# Interface replacements in a minibinder against a peach Copia-like domain protein

The target was the retrotransposon Copia-like N-terminal domain-containing protein from Prunus persica.

Target sequence: MPMPNPSHFLSLKLTPTNFLLWKTQFEPILISYDLEGLIDGTDTAPSSTVGAGNTSQSNPEFISWHKRDQMLRSWIIASLTEDVMPHIVGTSTSFQAWKALTQAFGSPTNTRLLSDLPVATYLQKAKLIADQLAAAGKPLDNNEFNAIIFRNLGSDYSDMVTAMSTRLSPISYSELNSPLVSHEFRLQEQATYSTILPSANMVYKGQNSNNTRAPASPNFHNH

Starting binder sequence: MSKSRKKITEKIFDYYFSELFKVYKKLKKLSFDGGSNSSEFTKLLREFFIVALNLFEVVENFPELEPELEKFISKFIKSLSN

All structures and outcomes below came from prediction, not from measurement.

## The central helix and its neighbours

The first design carried T9V+L53F+E66R. In the starting binder, Thr9 had no steady contact, Leu53 lay against target Tyr122, Lys125, Ala126 and Ile129, and Glu66 formed a salt bridge with target Lys125. The result was a large predicted loss, and no reliable complex emerged. Phenylalanine may have crowded the leucine site, and arginine may have repelled the lysine, but neither effect was isolated.

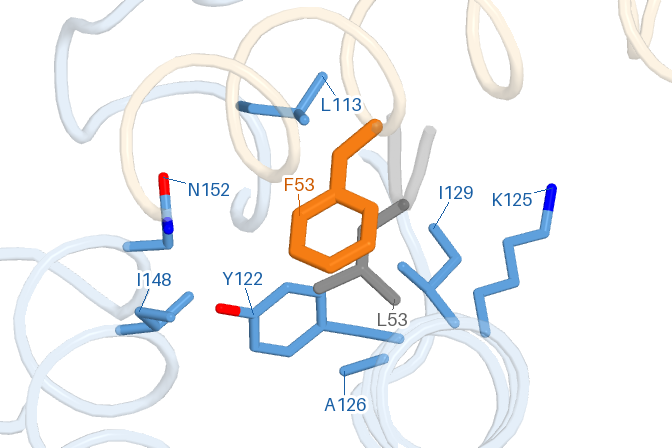
L53F beside target Tyr122, Lys125, Ala126 and Ile129, with the old side chain gray, the new one orange and target residues blue. Here and below, any dashes link polar atoms that lie close in one sampled model; the discussion ignores those that don't recur across predictions.

Y15M+F49K replaced binder Tyr15, which touched target Leu20, and binder Phe49, which sat among target Ala126, Ile129, Ala130, Leu133, Leu140, Phe145 and Ile148. This design ranked far lower than the parent sequence and could not be placed with confidence. Burying a charge in such a nonpolar pocket was the likeliest cost.

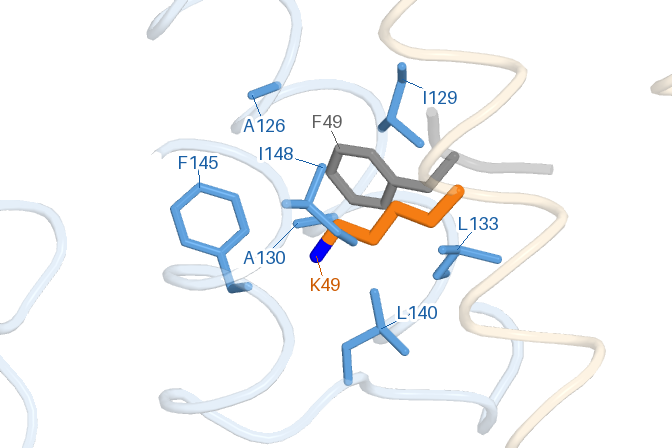
F49K laid onto the earlier design's pose, among target Ile129, Leu140, Phe145 and Ile148.

In K11L+E60Q+I77L, the outgoing Lys11 had grazed target Thr24, Glu60 had met target Leu117, and Ile77 had rested on target Gln132 and Leu133. The combination was expected to reduce affinity. Binder Leu11 settled against Thr24 and the other two positions kept their partners, but binder Ser74 lost its hydrogen bond to target Gln132. The different branching of Leu77 may have nudged the binder's third helix.

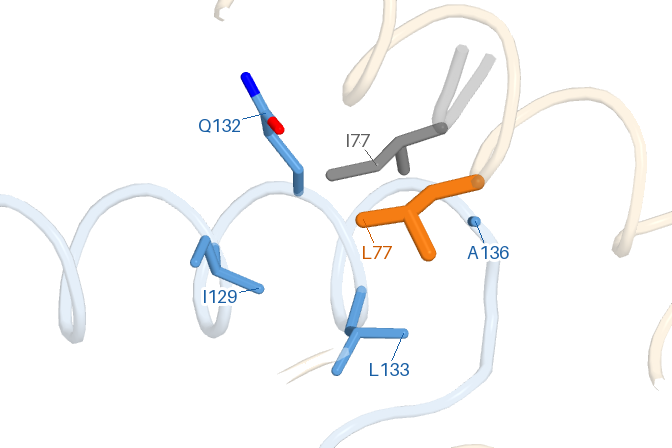
I77L with target Ile129, Gln132, Leu133 and Ala136.

Y15E+E57S altered binder Tyr15, next to target Leu20, and binder Glu57, which paired with target Arg112 and touched target Leu117. The ranking was essentially unchanged, and the parent sequence was retained. Binder Glu15 still reached Leu20, although close to the like charge of target Glu27, while Ser57 traded the earlier contacts for one with target Leu113. Neither the aromatic ring nor that salt bridge appeared essential here.

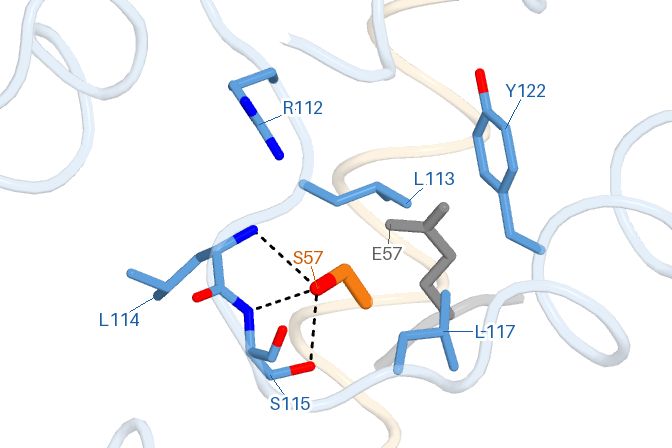
E57S near target Arg112, Leu113 and Leu117.

Next came F56W+E70D+S81L. Binder Phe56 had covered target Lys125 and Ile129, Glu70 had bridged to that lysine and touched target Leu128, and Ser81 had met target Ala136. A large predicted loss followed, with no dependable binding geometry. Tryptophan or leucine may have been too bulky, or aspartate too short to hold the salt bridge.

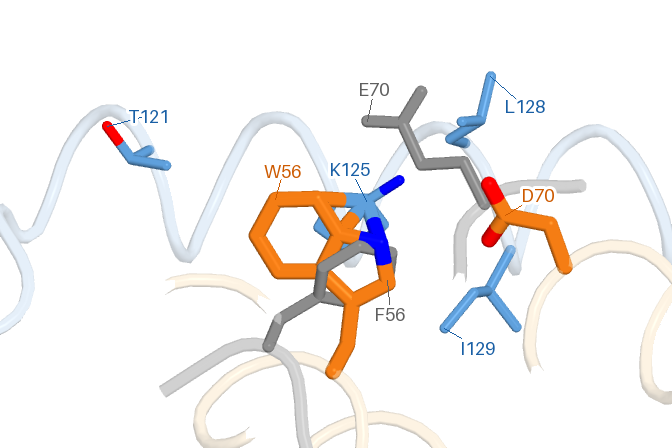
F56W+E70D around target Lys125, Leu128 and Ile129.

## The first helix and the pocket rim

I12L+L45E+E47N changed binder Ile12, which contacted target Leu20, Leu21 and Leu113, along with binder Leu45, on target Leu140, and binder Glu47, which brushed target Thr109. The design ranked far lower. Leu12 no longer reached Leu113, Glu45 moved to target Lys138, and Asn47 leaned on Thr109. Binder Ile50 picked up target Arg151, and the Ser74 hydrogen bond to target Gln132 gave way to one involving backbone. Poorer nonpolar packing at positions 12 and 45 probably outweighed the additions.

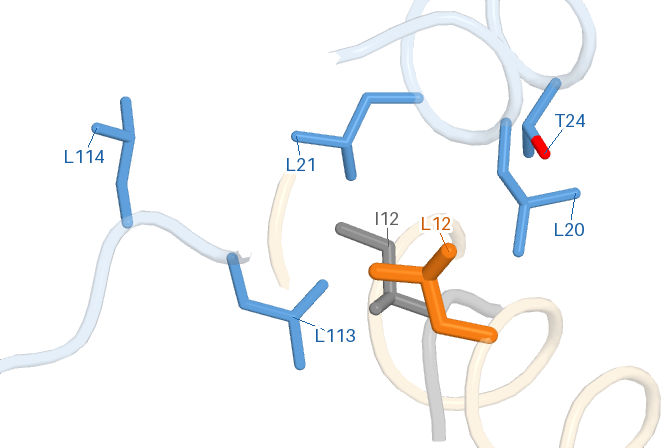
I12L beside target Leu20, Leu21 and Leu113.

Y15F+L45A+E66D trimmed binder Tyr15, Leu45 and Glu66, whose respective target partners were Leu20, Leu140 and Lys125. This gave a predicted loss. Binder Phe15 kept its contact and Asp66 kept the salt bridge, but Ala45 scarcely reached Leu140, and the hydrogen bond from binder Ser74 disappeared. Thinner packing at the pocket rim was one plausible cause.

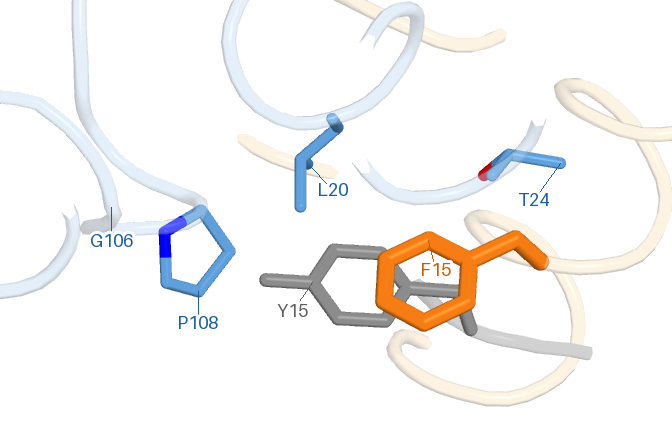
Y15F with target Leu20, Thr24 and Pro108.

Before E60D+E70K+I77Q, binder Glu60 touched target Leu117, Glu70 engaged target Lys125 and Leu128, and Ile77 lay on target Gln132 and Leu133. These replacements were expected to reduce affinity sharply, and the binder's position became uncertain. Lys70 would have faced a like charge, while Gln77 would have offered less nonpolar surface to Leu133; either could have contributed.

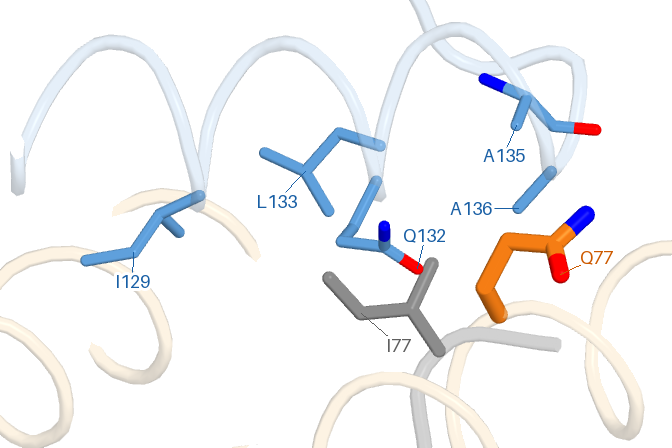
I77Q next to target Gln132, Leu133 and Ala136.

L45Y+F56Y put tyrosine in place of binder Leu45, on target Leu140, and binder Phe56, on target Lys125 and Ile129. The pair ranked lower than the parent sequence. Tyr56 preserved its contacts, whereas Tyr45 left Leu140 for target Leu133 and Lys138, and binder Ser74 again lost its hydrogen bond. The shift suggested that a ring fitted the rim less well than leucine.

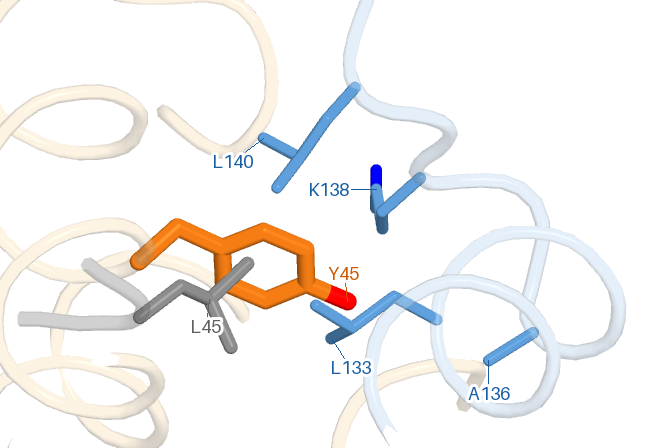
L45Y among target Leu133, Lys138 and Leu140.

## The hydrophobic core

K11A+F49W+E66L involved binder Lys11, at the edge of target Thr24, the pocket residue Phe49, and Glu66, the partner of target Lys125. The predicted loss was large, leaving no trustworthy model of the contacts. Tryptophan may have overfilled the pocket, although removing the salt bridge was another possible cause.

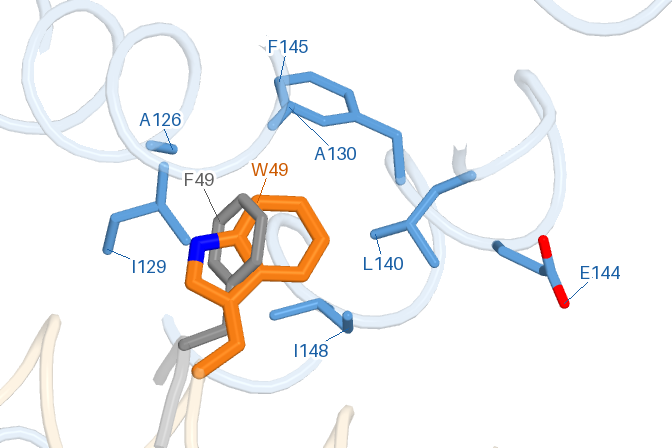
F49W among target Ala126, Ile129, Leu140, Phe145 and Ile148.

E19D+L53Q replaced binder Glu19, which only skimmed target Pro108, and binder Leu53, seated against target Tyr122, Lys125, Ala126 and Ile129. The design ranked far lower and yielded no convincing complex. Because Glu19 was peripheral, placing a polar amide on a largely nonpolar surface seemed the more probable explanation. Together with the L53F design, this suggested that the site selected for both size and hydrophobicity.

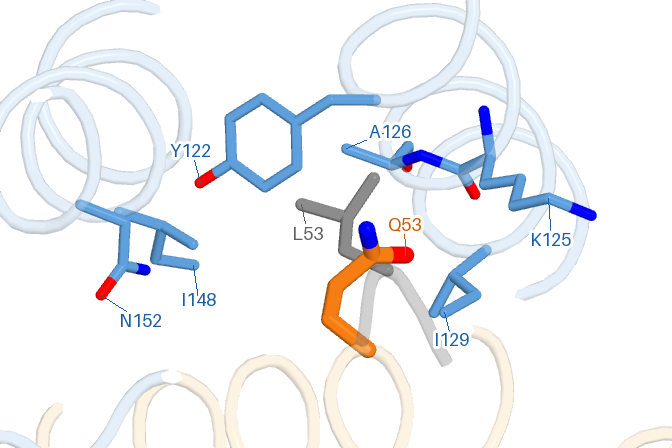
L53Q with target Tyr122, Lys125, Ala126 and Ile129.

## The target loop around Leu117 and the interface edges

F56Y+E60H changed binder Phe56, over target Lys125 and Ile129, and binder Glu60, beside target Leu117. It produced a predicted gain and became the parent sequence. Tyr56 held the same partners, and His60 touched target Asp116 as well as Leu117. Removing a negative charge near that aspartate may have relieved repulsion. Since F56Y had also appeared in a lower-ranked design, the accompanying replacements probably made the difference, though none was tested alone.

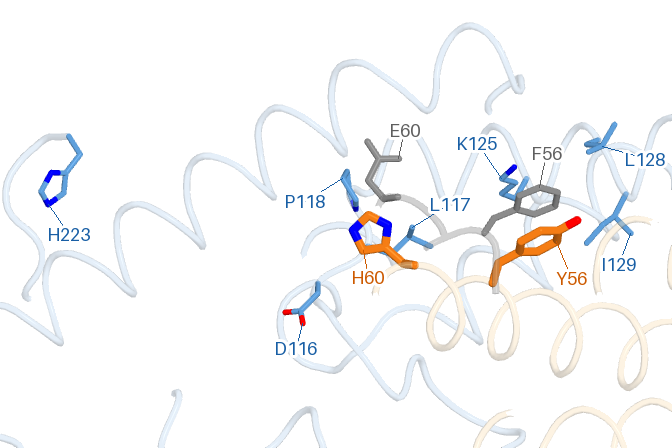
F56Y+E60H near target Asp116, Leu117, Lys125 and Ile129.

K11M+R46K+N61P was built on this new parent, in which binder Lys11 touched target Thr24 and paired with target Glu27, Arg46 lay on target Ile148, and loop residue Asn61 grazed target Asp116. Predicted affinity stayed about level, and the replacements were not kept. Met11 retained Thr24 without the salt bridge, Lys46 added target Glu144, and Pro61 made no lasting contact. Binder Ser36 gained a hydrogen bond to target Lys138, and binder Leu45 regained target Leu140, so small effects may have cancelled.

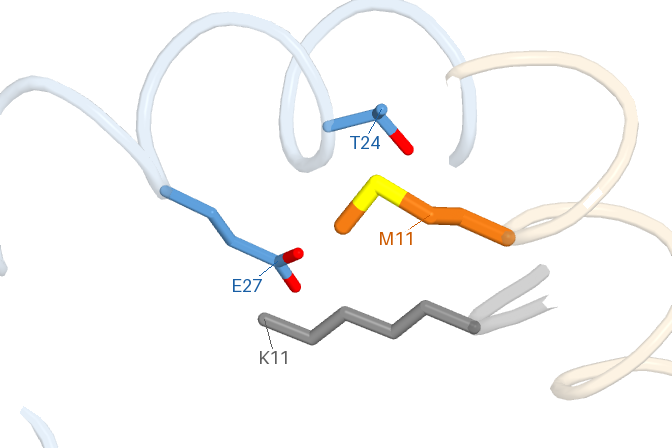
K11M beside target Thr24 and Glu27.

In N54E+E57F+L80D, the original binder Asn54 had hydrogen-bonded to the backbone of target Pro108. Binder Glu57 had paired with target Arg112, touched Leu117 and bonded to the Leu113 backbone, while binder Leu80 had lightly met target Ala136 and Lys138. Affinity was expected to fall greatly, and no clear binding mode remained. Glutamate cannot donate a hydrogen bond as asparagine does, and phenylalanine cannot form a salt bridge, so the grip on this stretch of the target may have been lost.

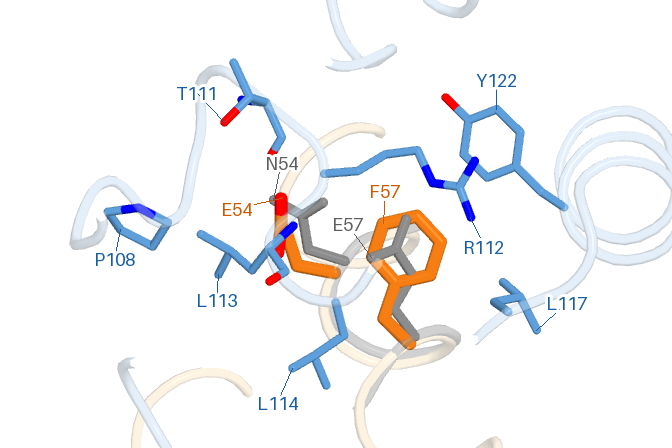
N54E+E57F laid onto the earlier design's pose, with target Pro108, Arg112, Leu113 and Leu117.

## The pocket and its polar surroundings

S36D+T42R+I50Q replaced binder Ser36 and Thr42, in marginal contact with target Lys138 and Glu144 respectively, and binder Ile50, which rested on target Thr109. This design ranked higher and was carried forward as the parent sequence. Asp36 formed a salt bridge with Lys138, and Arg42 formed one with Glu144 while hydrogen-bonding to the backbone of target Pro139. Gln50 made hydrogen bonds to target Arg151 and Asn152. Nearby, binder Leu45 gained target Lys138 and Leu140 and binder Arg46 gained Glu144, although Phe49 lost target Leu133. Matching the charged and polar groups around the pocket probably helped, but no single replacement could be credited.

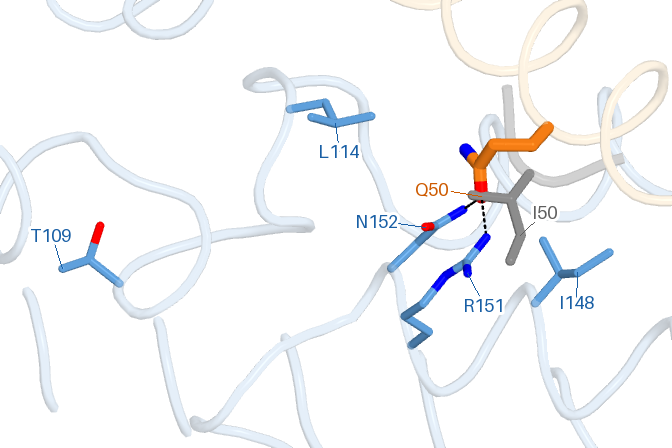
I50Q with target Thr109, Arg151 and Asn152.

E57W+L80Q followed. Binder Glu57 now paired with target Arg112, touched Leu114 and hydrogen-bonded to Ser115 in the same loop, and binder Leu80 made a backbone hydrogen bond to target Lys138. The outcome was a predicted loss. Trp57 spread across target Thr111, Arg112, Ser115, Leu117 and Tyr122, and Gln80 kept the backbone bond. However, the salt bridge was gone, binder Leu45 lost target Lys138 and Leu140, and binder Leu53 lost target Ile129. Serine had been tolerated at position 57 in an earlier parent, so bulk that disturbed the core seemed a likelier cause than charge alone.

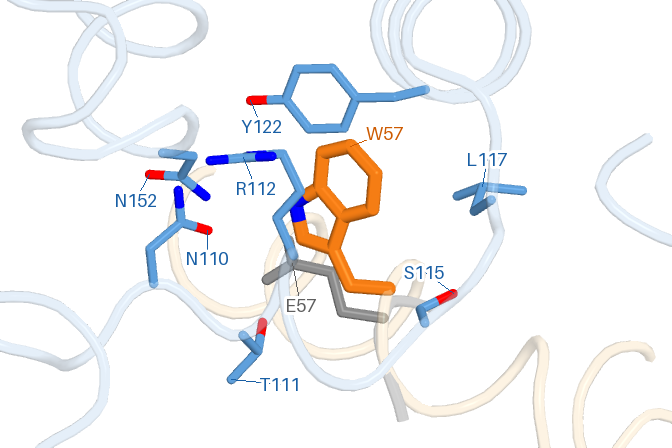
E57W among target Thr111, Arg112, Ser115, Leu117 and Tyr122.

R46M+F49L changed binder Arg46, which bridged to target Glu144 and lay on target Ile148, and binder Phe49 in the nonpolar pocket. The design ranked about the same and was not adopted. Met46 touched both partners without the salt bridge, and Leu49 kept every pocket contact except target Ala130. Binder Phe48 reached target Ile129, and binder Ser31 and Ser74 gained hydrogen bonds to target Lys138 and Gln132 respectively. A smaller hydrophobic residue apparently sufficed in the pocket, perhaps helped by these added contacts.

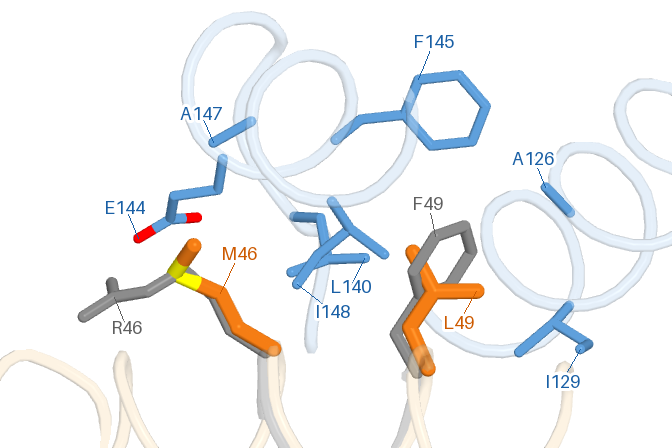
R46M+F49L with the old binder laid onto the new pose, near target Ile129, Glu144, Phe145 and Ile148.

## The complete interface

The best design carried S36D+T42R+I50Q+F56Y+E60H. It ranked far higher than the starting binder, and its interface was predicted with confidence.

Final binder sequence: MSKSRKKITEKIFDYYFSELFKVYKKLKKLSFDGGDNSSEFRKLLREFFQVALNLYEVVHNFPELEPELEKFISKFIKSLSN

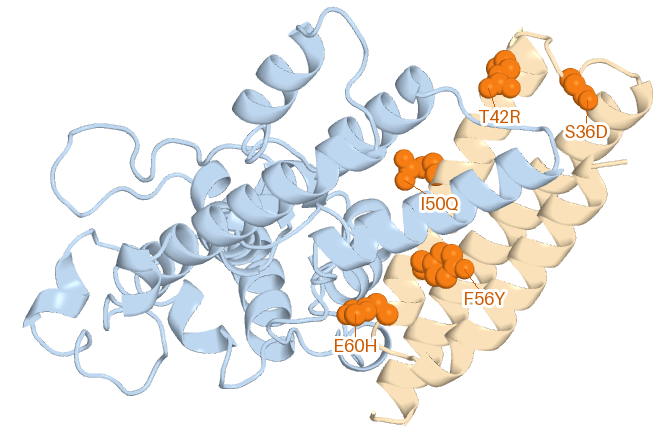
The whole final complex, with the target pale blue, the binder pale orange and side chains that differ from the start as orange spheres.

The predictions favored a nonpolar core on the binder's second helix, although each positional preference was inferred from combined replacements. Position 49 accepted phenylalanine or leucine in the pocket lined by target Ile129, Leu140, Phe145 and Ile148. Leucine suited binder positions 45 and 53, phenylalanine or tyrosine suited 56, and isoleucines at 12 and 77 extended the packing from the flanking helices.

Around that core, the predictions favored complementary polar groups: acids at binder positions 66 and 70 for target Lys125, aspartate at 36 for target Lys138, arginine at 42 for target Glu144, glutamine at 50 for target Arg151 and Asn152, and histidine at 60 near target Asp116 and Leu117. Binder positions 15 and 46 appeared more permissive.

The predictions disfavored designs with charged or polar side chains at binder positions 45, 49 or 53, alanine at 45, or positive charges facing target Lys125. They also disfavored designs with aromatic rings at 45, 53 or 57, or tryptophan at 49 or 56, even where the larger side chain touched more of the target.